# Interface changes in a nanobody designed against an Hpt domain-containing protein

The target is an Hpt domain-containing protein from Alphaproteobacteria.

Target sequence: MVAEFSNPHIPTGDAPLFDLNHLQRYTGEDADLQKELLSLMIEQAERCLGLMMIAQERSDWRTAVHTLKGAARGVGAFALGDLCDQAEELPDIAWPGARVKIKYGIAATREAFGDLAG

Starting nanobody, numbered sequentially rather than by an antibody scheme: QVQLVESGGGLVQAGGSLRLSCAASGSISSFRYVGWYRQAPGKQREVVATSATGRPTRYADSVKGRFTISRDNDKNTVDLQMNNLKPEDTADYYCRALRRSGPSYAELYWGQGTQVTVSS

In silico complex, binder last:
Amino acid sequence: MVAEFSNPHIPTGDAPLFDLNHLQRYTGEDADLQKELLSLMIEQAERCLGLMMIAQERSDWRTAVHTLKGAARGVGAFALGDLCDQAEELPDIAWPGARVKIKYGIAATREAFGDLAG
Amino acid sequence: QVQLVESGGGLVQAGGSLRLSCAASGSISSFRYVGWYRQAPGKQREVVATSATGRPTRYADSVKGRFTISRDNDKNTVDLQMNNLKPEDTADYYCRALRRSGPSYAELYWGQGTQVTVSS
């Protein structure tokens, strides 16, 4: 079930940084599973950011951003998912700004789940 | 696709022991997390024991000191040793695993379940 984490649509505008209720639908009260899924999402986010940093073609950019979007939404990191949604079809002149926003979005998301990962 | 198959369930008297095994078609060394869950009739499925890379094993309060989760790399199984069984341990038992299958890919699997009945 590869697509288990590509479920609900991100609310527009005021998406939460992290929605634990979304994650709990897949994990229940299993804190160790929650921590592992969040850790995997962060690892994926860092890889996708690295791919965004070196992207030269729009298809490479789009693929990296789309992958990050799905990973973020899959665990309930909807604010990061929204940032990715906004960046997915950007022209290359806008990529430097989008990389910065997403980098900080990843950092903010990691801090928000830090007590769970702690 | 990886398959998880549980075995070792059955009928046992209270105070007895059972050992459940979860066999995997892929290497268990790729599992970042393995858990045993149970579901009693009419109840929600609950986590019983977990083993995650870099973390101590964890147990539900109701089974601490009686149940032990372990990984057997030689047999490629994740086992649950259940001692001093009680009628309230009667349930379907399921294993669950989180596997990294590539740089960008992770998958979460359920086993099919094995029934444990503890008679008083």

All structures here are predictions, and the binding outcomes are computed from their interfaces rather than measured.

(1) For the binder changes R32->E and R55->P, predicted binding is greatly weakened relative to the reference, the best design so far and here the starting nanobody. In the reference, R32 in CDR1 forms salt bridges with target E36 and E43, and R55 in CDR2 also pairs with E36. The mutant cannot be placed reliably on the target, plausibly because it loses two positive charges and brings a carboxylate to an acidic surface.

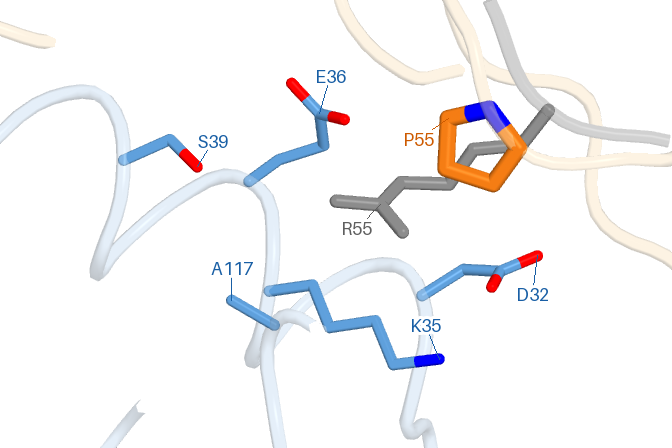
R55->P is overlaid on the reference pose near target D32, K35 and E36, with the old side chain gray, the new one orange and target residues blue. Throughout, dashed lines are the polar contacts of just the one model drawn; some don't hold up in repeat predictions, and the text doesn't count them.

(2) Bearing Y33->I and R100->K, the binder is predicted to bind far less strongly. Y33 in CDR1 hydrogen-bonds to target D30 and lies against D32, L33 and E36, while R100 in CDR3 pairs with target E43. No dependable model of the mutant complex emerges. Lysine keeps the charge, whereas isoleucine lacks both ring and hydroxyl, so position 33 is a plausible but unproven source of the loss.

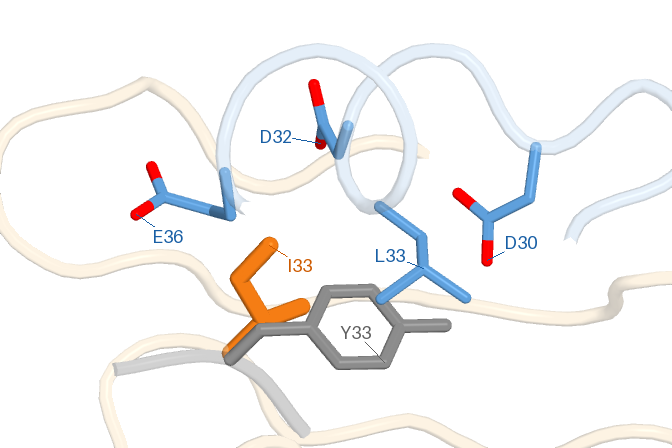
Y33->I is overlaid on the reference pose beside target D30, D32, L33 and E36.

(3) The S101->G, Y105->Q mutant, set against the reference, is a stronger predicted binder. Position 101 has no persistent target contact before or after, and glutamine gives up the contact of Y105 with target V2. The contacts do not explain the gain, though the CDR3 loop may settle differently. Both changes are carried forward.

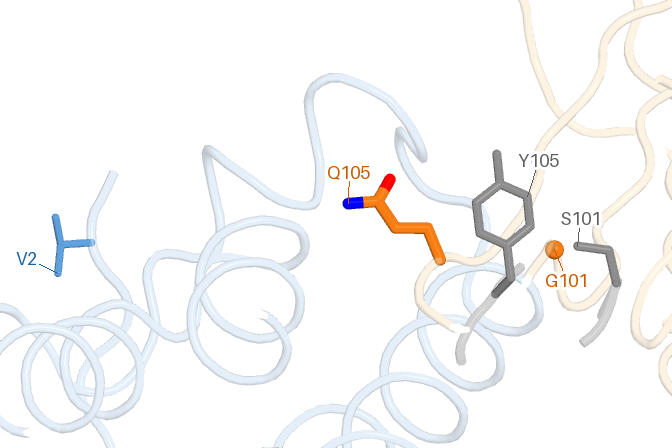
Y105->Q and S101->G are shown with target V2.

(4) With R32->H and R58->H, the binder is expected to bind less avidly. H32 hydrogen-bonds to target E36, where arginine bridged both E36 and E43. In CDR2, H58 likewise trades a salt bridge to target D32 for a hydrogen bond, and binder P103 loses a backbone bond to target Q44. The shorter, mostly neutral histidines probably complement these carboxylates less well.

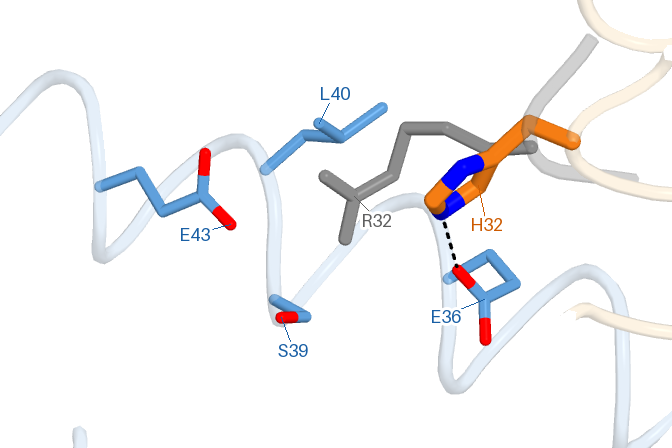
R32->H is shown with target E36, S39, L40 and E43.

(5) The binder bearing T50->Y and R55->A is predicted to engage the target far less tightly than the reference does. T50 in CDR2 hydrogen-bonds to target D32, and binder R55 pairs with target E36. The mutant's placement is uncertain. Tyrosine may be too bulky for the threonine's site, and alanine cannot form a salt bridge.

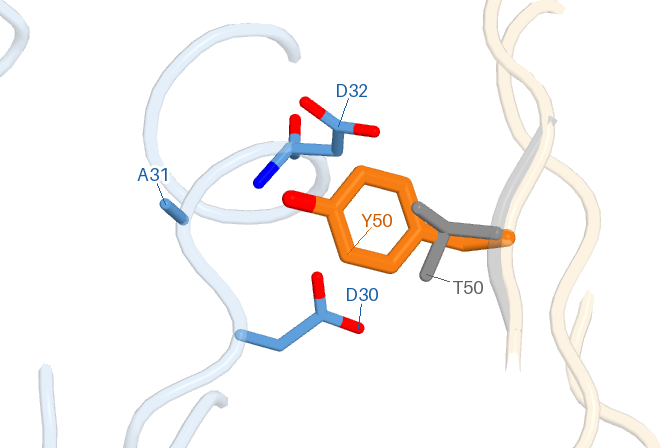
T50->Y is overlaid on the reference pose beside target D30, A31 and D32.

(6) For R32->F and Y33->F, computed binding is greatly weakened, and the complex has no reliable geometry. Phenylalanine offers neither the charge that R32 presents to target E36 and E43 nor the hydroxyl that Y33 presents to target D30. Aromatic bulk alone appears insufficient for this pair of positions.

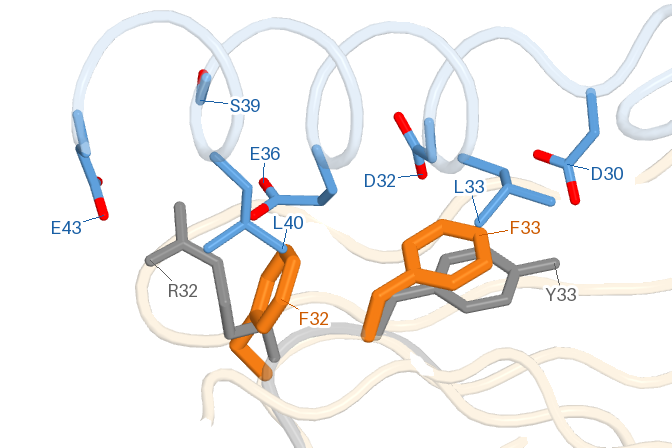
Y33->F and R32->F are overlaid on the reference pose near target D30, L33, E36 and E43.

(7) Bearing Y33->H and R100->E, the binder is modelled as binding much less strongly. H33 still rests on target D32, L33 and E36 but loses the hydrogen bond to D30. E100 gives up the arginine's contacts with target L40 and Q44. Binder T50 also loses packing against target D32, and new contacts from binder R96 to target D30 and binder L108 to target Y26 do not compensate.

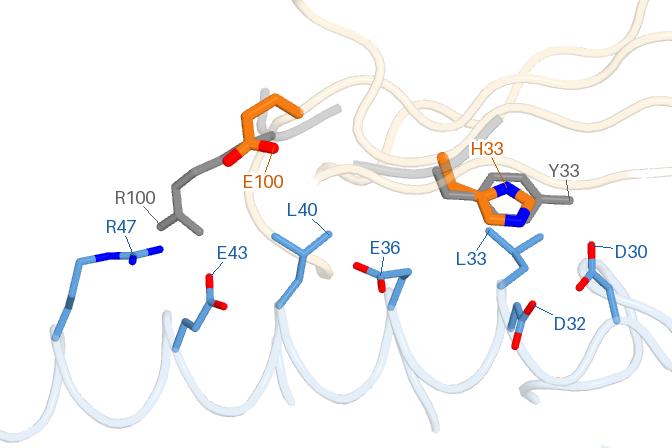
Y33->H and R100->E are shown with target D30, L33, E36, L40, E43 and R47.

(8) The R32->S, Y33->R mutant is a far weaker predicted binder than the reference and finds no clear orientation on the target. Serine cannot replace the salt bridges to target E36 and E43, and arginine lacks the ring that covers target D30, D32 and L33. Moving the positive charge one position along apparently does not reproduce the original fit.

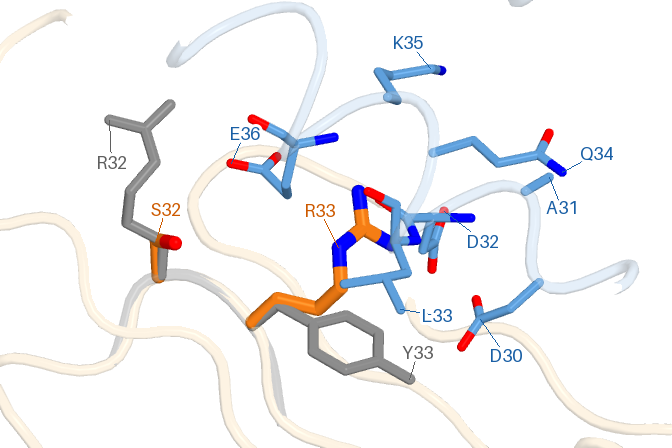
Y33->R and R32->S are overlaid on the reference pose near target D30, D32, L33 and E36.

(9) With T53->K and S104->G, the binder is expected to bind more avidly. K53 in CDR2 grazes target E36, where threonine had no lasting contact, and G104 in CDR3 brushes target A71 as well as Q44 and T67. Binder R32 gains a hydrogen bond to target S39, while binder P103 loses its backbone bond to target Q44. Extra positive charge near the acidic helix or a more flexible loop could account for the gain. Both changes enter the reference.

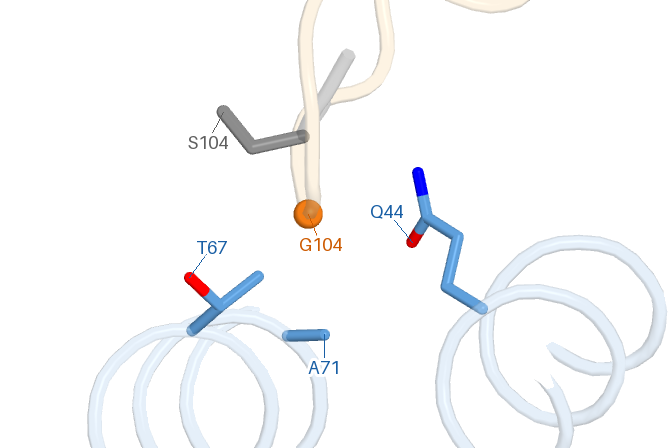
S104->G is shown with target Q44, T67 and A71.

(10) The binder bearing R58->Y and L98->G is predicted to engage the target much less tightly. In the reference, R58 pairs with target D32, and L98 in CDR3 sits against target L33, E36 and L37. The mutant yields no trustworthy complex, consistent with removing a salt bridge and a hydrophobic contact together.

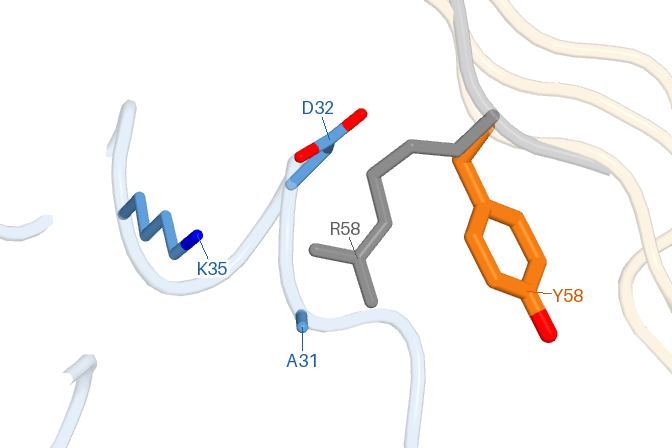
R58->Y is overlaid on the reference pose beside target A31, D32 and K35.

(11) For R55->Y and G102->H, predicted binding is weakened relative to the reference. R55 now forms salt bridges with both target D32 and E36, whereas tyrosine only skims K35 and E36. Binder position 102 touches target Q44 lightly with either residue, so the lost charge pairing is the likelier explanation.

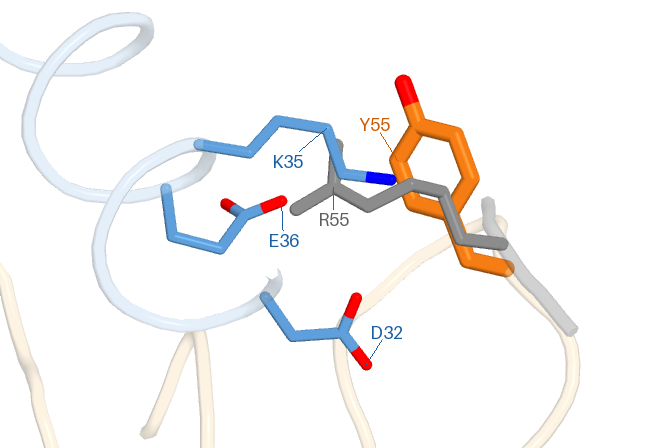
R55->Y is shown with target D32, K35 and E36.

(12) Bearing R32->D and P56->G, the binder is computed to bind far less strongly. Aspartate loses the arginine's contacts with target S39, L40 and E43 and faces E36 with a like charge, which probably repels it. Binder Y33, A52 and L98 all lose their packing against that glutamate. G56 gives up only a marginal contact with target D32, though it may also loosen CDR2.

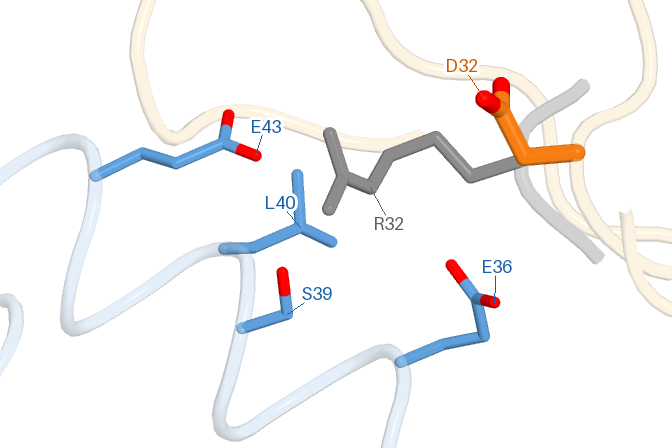
R32->D is shown with target E36, S39, L40 and E43.

(13) The A52->N, R55->W mutant, set against the reference, is a much weaker predicted binder. N52 in CDR2 adds a hydrogen bond to target E36, which alanine simply rested against, but W55 loses the salt bridges to target D32 and E36. The binder shifts, and its R32 parts from target S39, L40 and E43. The larger side chains may not fit the original orientation.

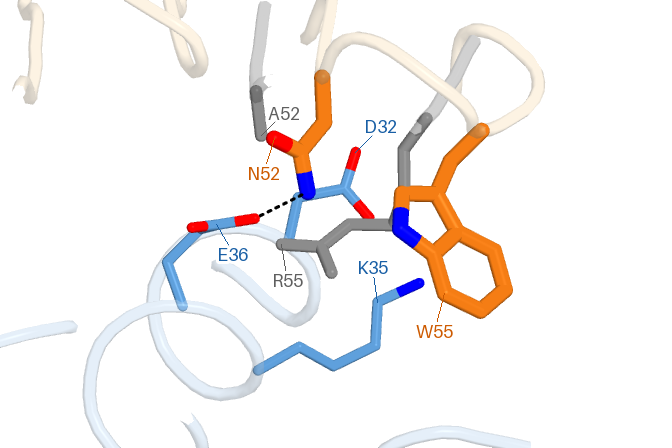
R55->W and A52->N are shown with target D32, K35 and E36.

(14) With R55->K and P103->D, the binder is expected to bind more avidly. K55 keeps the salt bridge to target E36, though not the one to D32. In CDR3, D103 makes a backbone hydrogen bond to target Q44, where the reference proline only brushes target T67. Lysine seems to supply the charge that position 55 needs, but neither change can be credited separately. Both are carried forward.

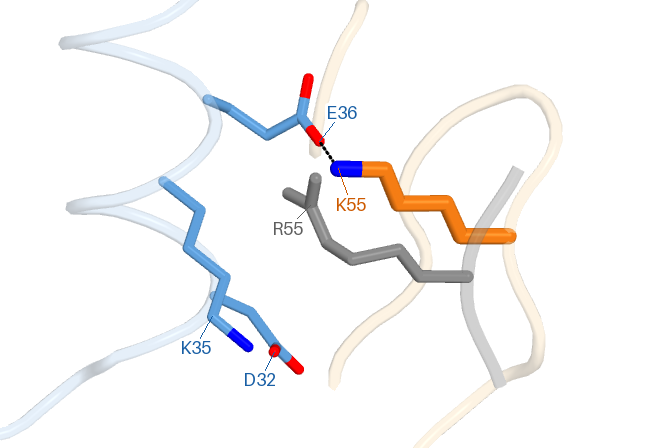
R55->K is shown with target D32, K35 and E36.

(15) The binder bearing G104->S and L108->F is predicted to engage the target far less tightly than the reference does. Serine adds hydrogen bonds to target Q44 and R47, where glycine hardly meets Q44. At CDR3 position 108, phenylalanine keeps contact with target L33 but exchanges Y26 for L37. Altered packing or reduced loop freedom may outweigh the added bonds.

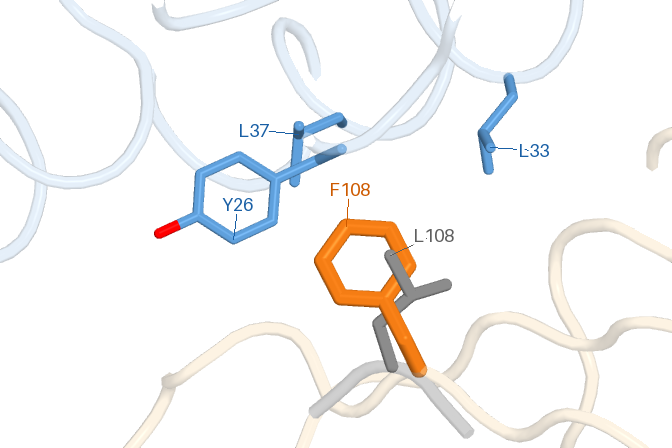
L108->F is shown with target Y26, L33 and L37.

(16) For K55->V and L98->I, computed binding is greatly weakened. Valine loses the salt bridge to target E36, and isoleucine retains target L33, E36 and L37 but no longer reaches L40. Binder L108 also leaves target L33. Lost charge pairing and thinner hydrophobic packing probably outweigh a new hydrogen bond from binder Q105 to the backbone of target T67.

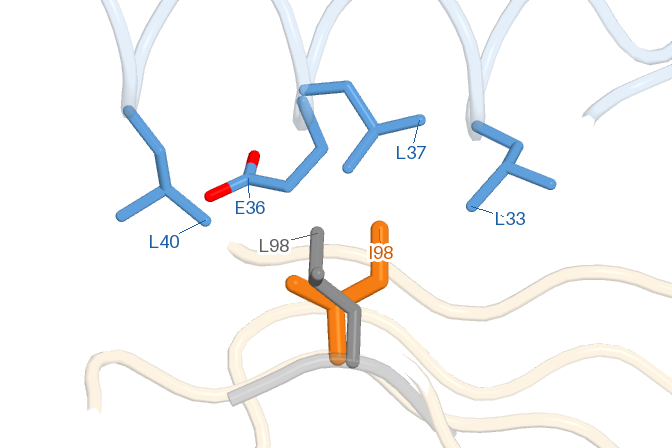
L98->I is shown with target L33, E36, L37 and L40.

(17) Bearing R32->Y and G104->S, the binder is predicted to bind much less strongly. Y32 still lies against target L40 but forms no salt bridges with E36 or E43. Binder S104 again hydrogen-bonds to target R47. The missing charge fits the other results at position 32, although serine, shared with mutant 15, may carry its own cost.

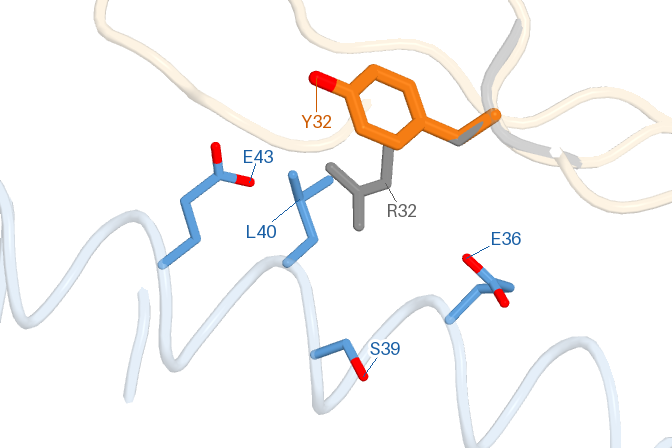
R32->Y is shown with target E36, S39, L40 and E43.

(18) The L98->G, G104->I mutant is a far weaker predicted binder, with no well-defined binding mode. Glycine removes the side chain that spans target L33, E36, L37 and L40. Isoleucine puts a branched side chain where glycine passes close to target Q44, and may crowd or stiffen CDR3.

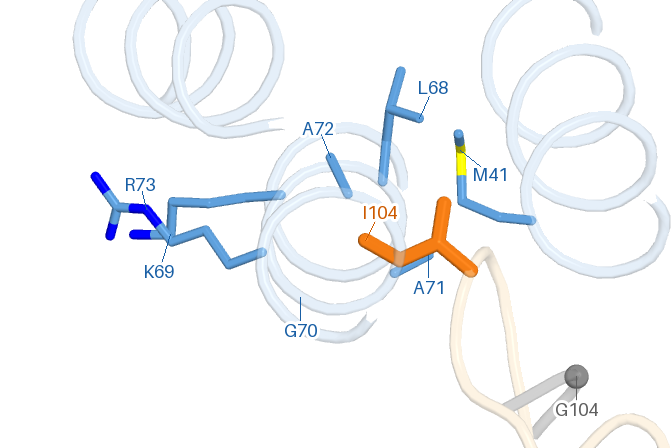
G104->I is overlaid on the reference pose near target M41, L68 and A71.

(19) With Y33->R and L98->I, the binder is expected to bind far less avidly. The changes replace the tyrosine bonded to target D30 and the leucine resting on target L33, L37 and L40. The modelled complex is too uncertain to assign new contacts, but the result agrees with mutants 8 and 16, each of which carries one of these changes.

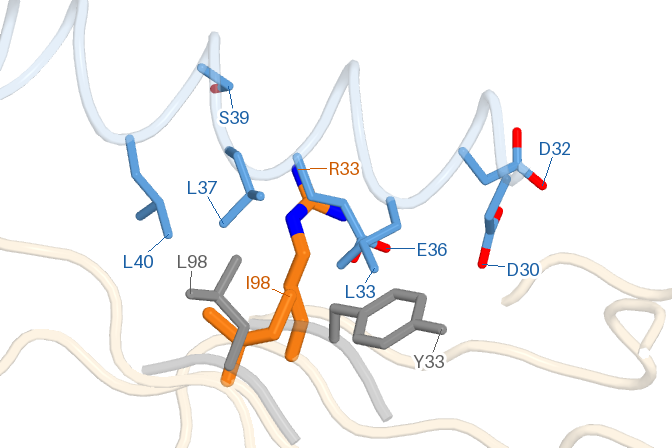
Y33->R and L98->I are shown with target D30, L33, E36, L37 and L40.

The best design overall is mutant 14, which carries T53->K, R55->K, S101->G, P103->D, S104->G and Y105->Q. Its interface is modelled with confidence, and its predicted binding is far better than that of the starting nanobody.

Final sequence: QVQLVESGGGLVQAGGSLRLSCAASGSISSFRYVGWYRQAPGKQREVVATSAKGKPTRYADSVKGRFTISRDNDKNTVDLQMNNLKPEDTADYYCRALRRGGDGQAELYWGQGTQVTVSS

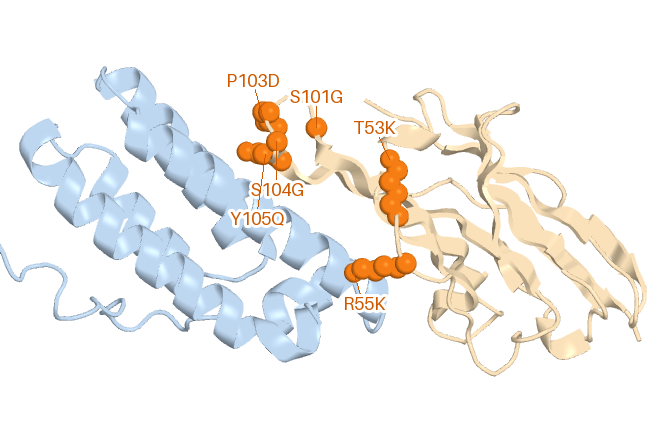
The final complex shows the target in pale blue, the binder in pale orange and the side chains that differ from the start as orange spheres.

The predictions favor a binder that meets target D30, D32, E36 and E43 with positive charges and hydrogen-bond donors while covering target L33, L37 and L40. Because every mutant carries two changes, the preferences at single positions are inferences.

On the binder, the favored charges are arginine at 32, reaching target E36 and E43, lysine or arginine at 55 for target E36, and arginines at 58 and 100 for target D32 and E43 respectively. Tyrosine at 33 combines ring packing with a hydrogen bond to target D30. Leucines at 98 and 108 supply hydrophobic contact, small residues suit 50 and 52, and glycine appears to suit 104. Binder Y37 and V47 against target D30, and binder R96 bonded to the backbone of target Y26, also belong to the interface but remain untested.

The predictions disfavor neutral or acidic residues in place of the binder's salt-bridging ones, every tested replacement of Y33, removal or reshaping of the two leucine side chains, and added bulk at 50, 52 or 104. A new hydrogen bond does not by itself improve predicted binding when salt bridges or close packing are lost alongside it.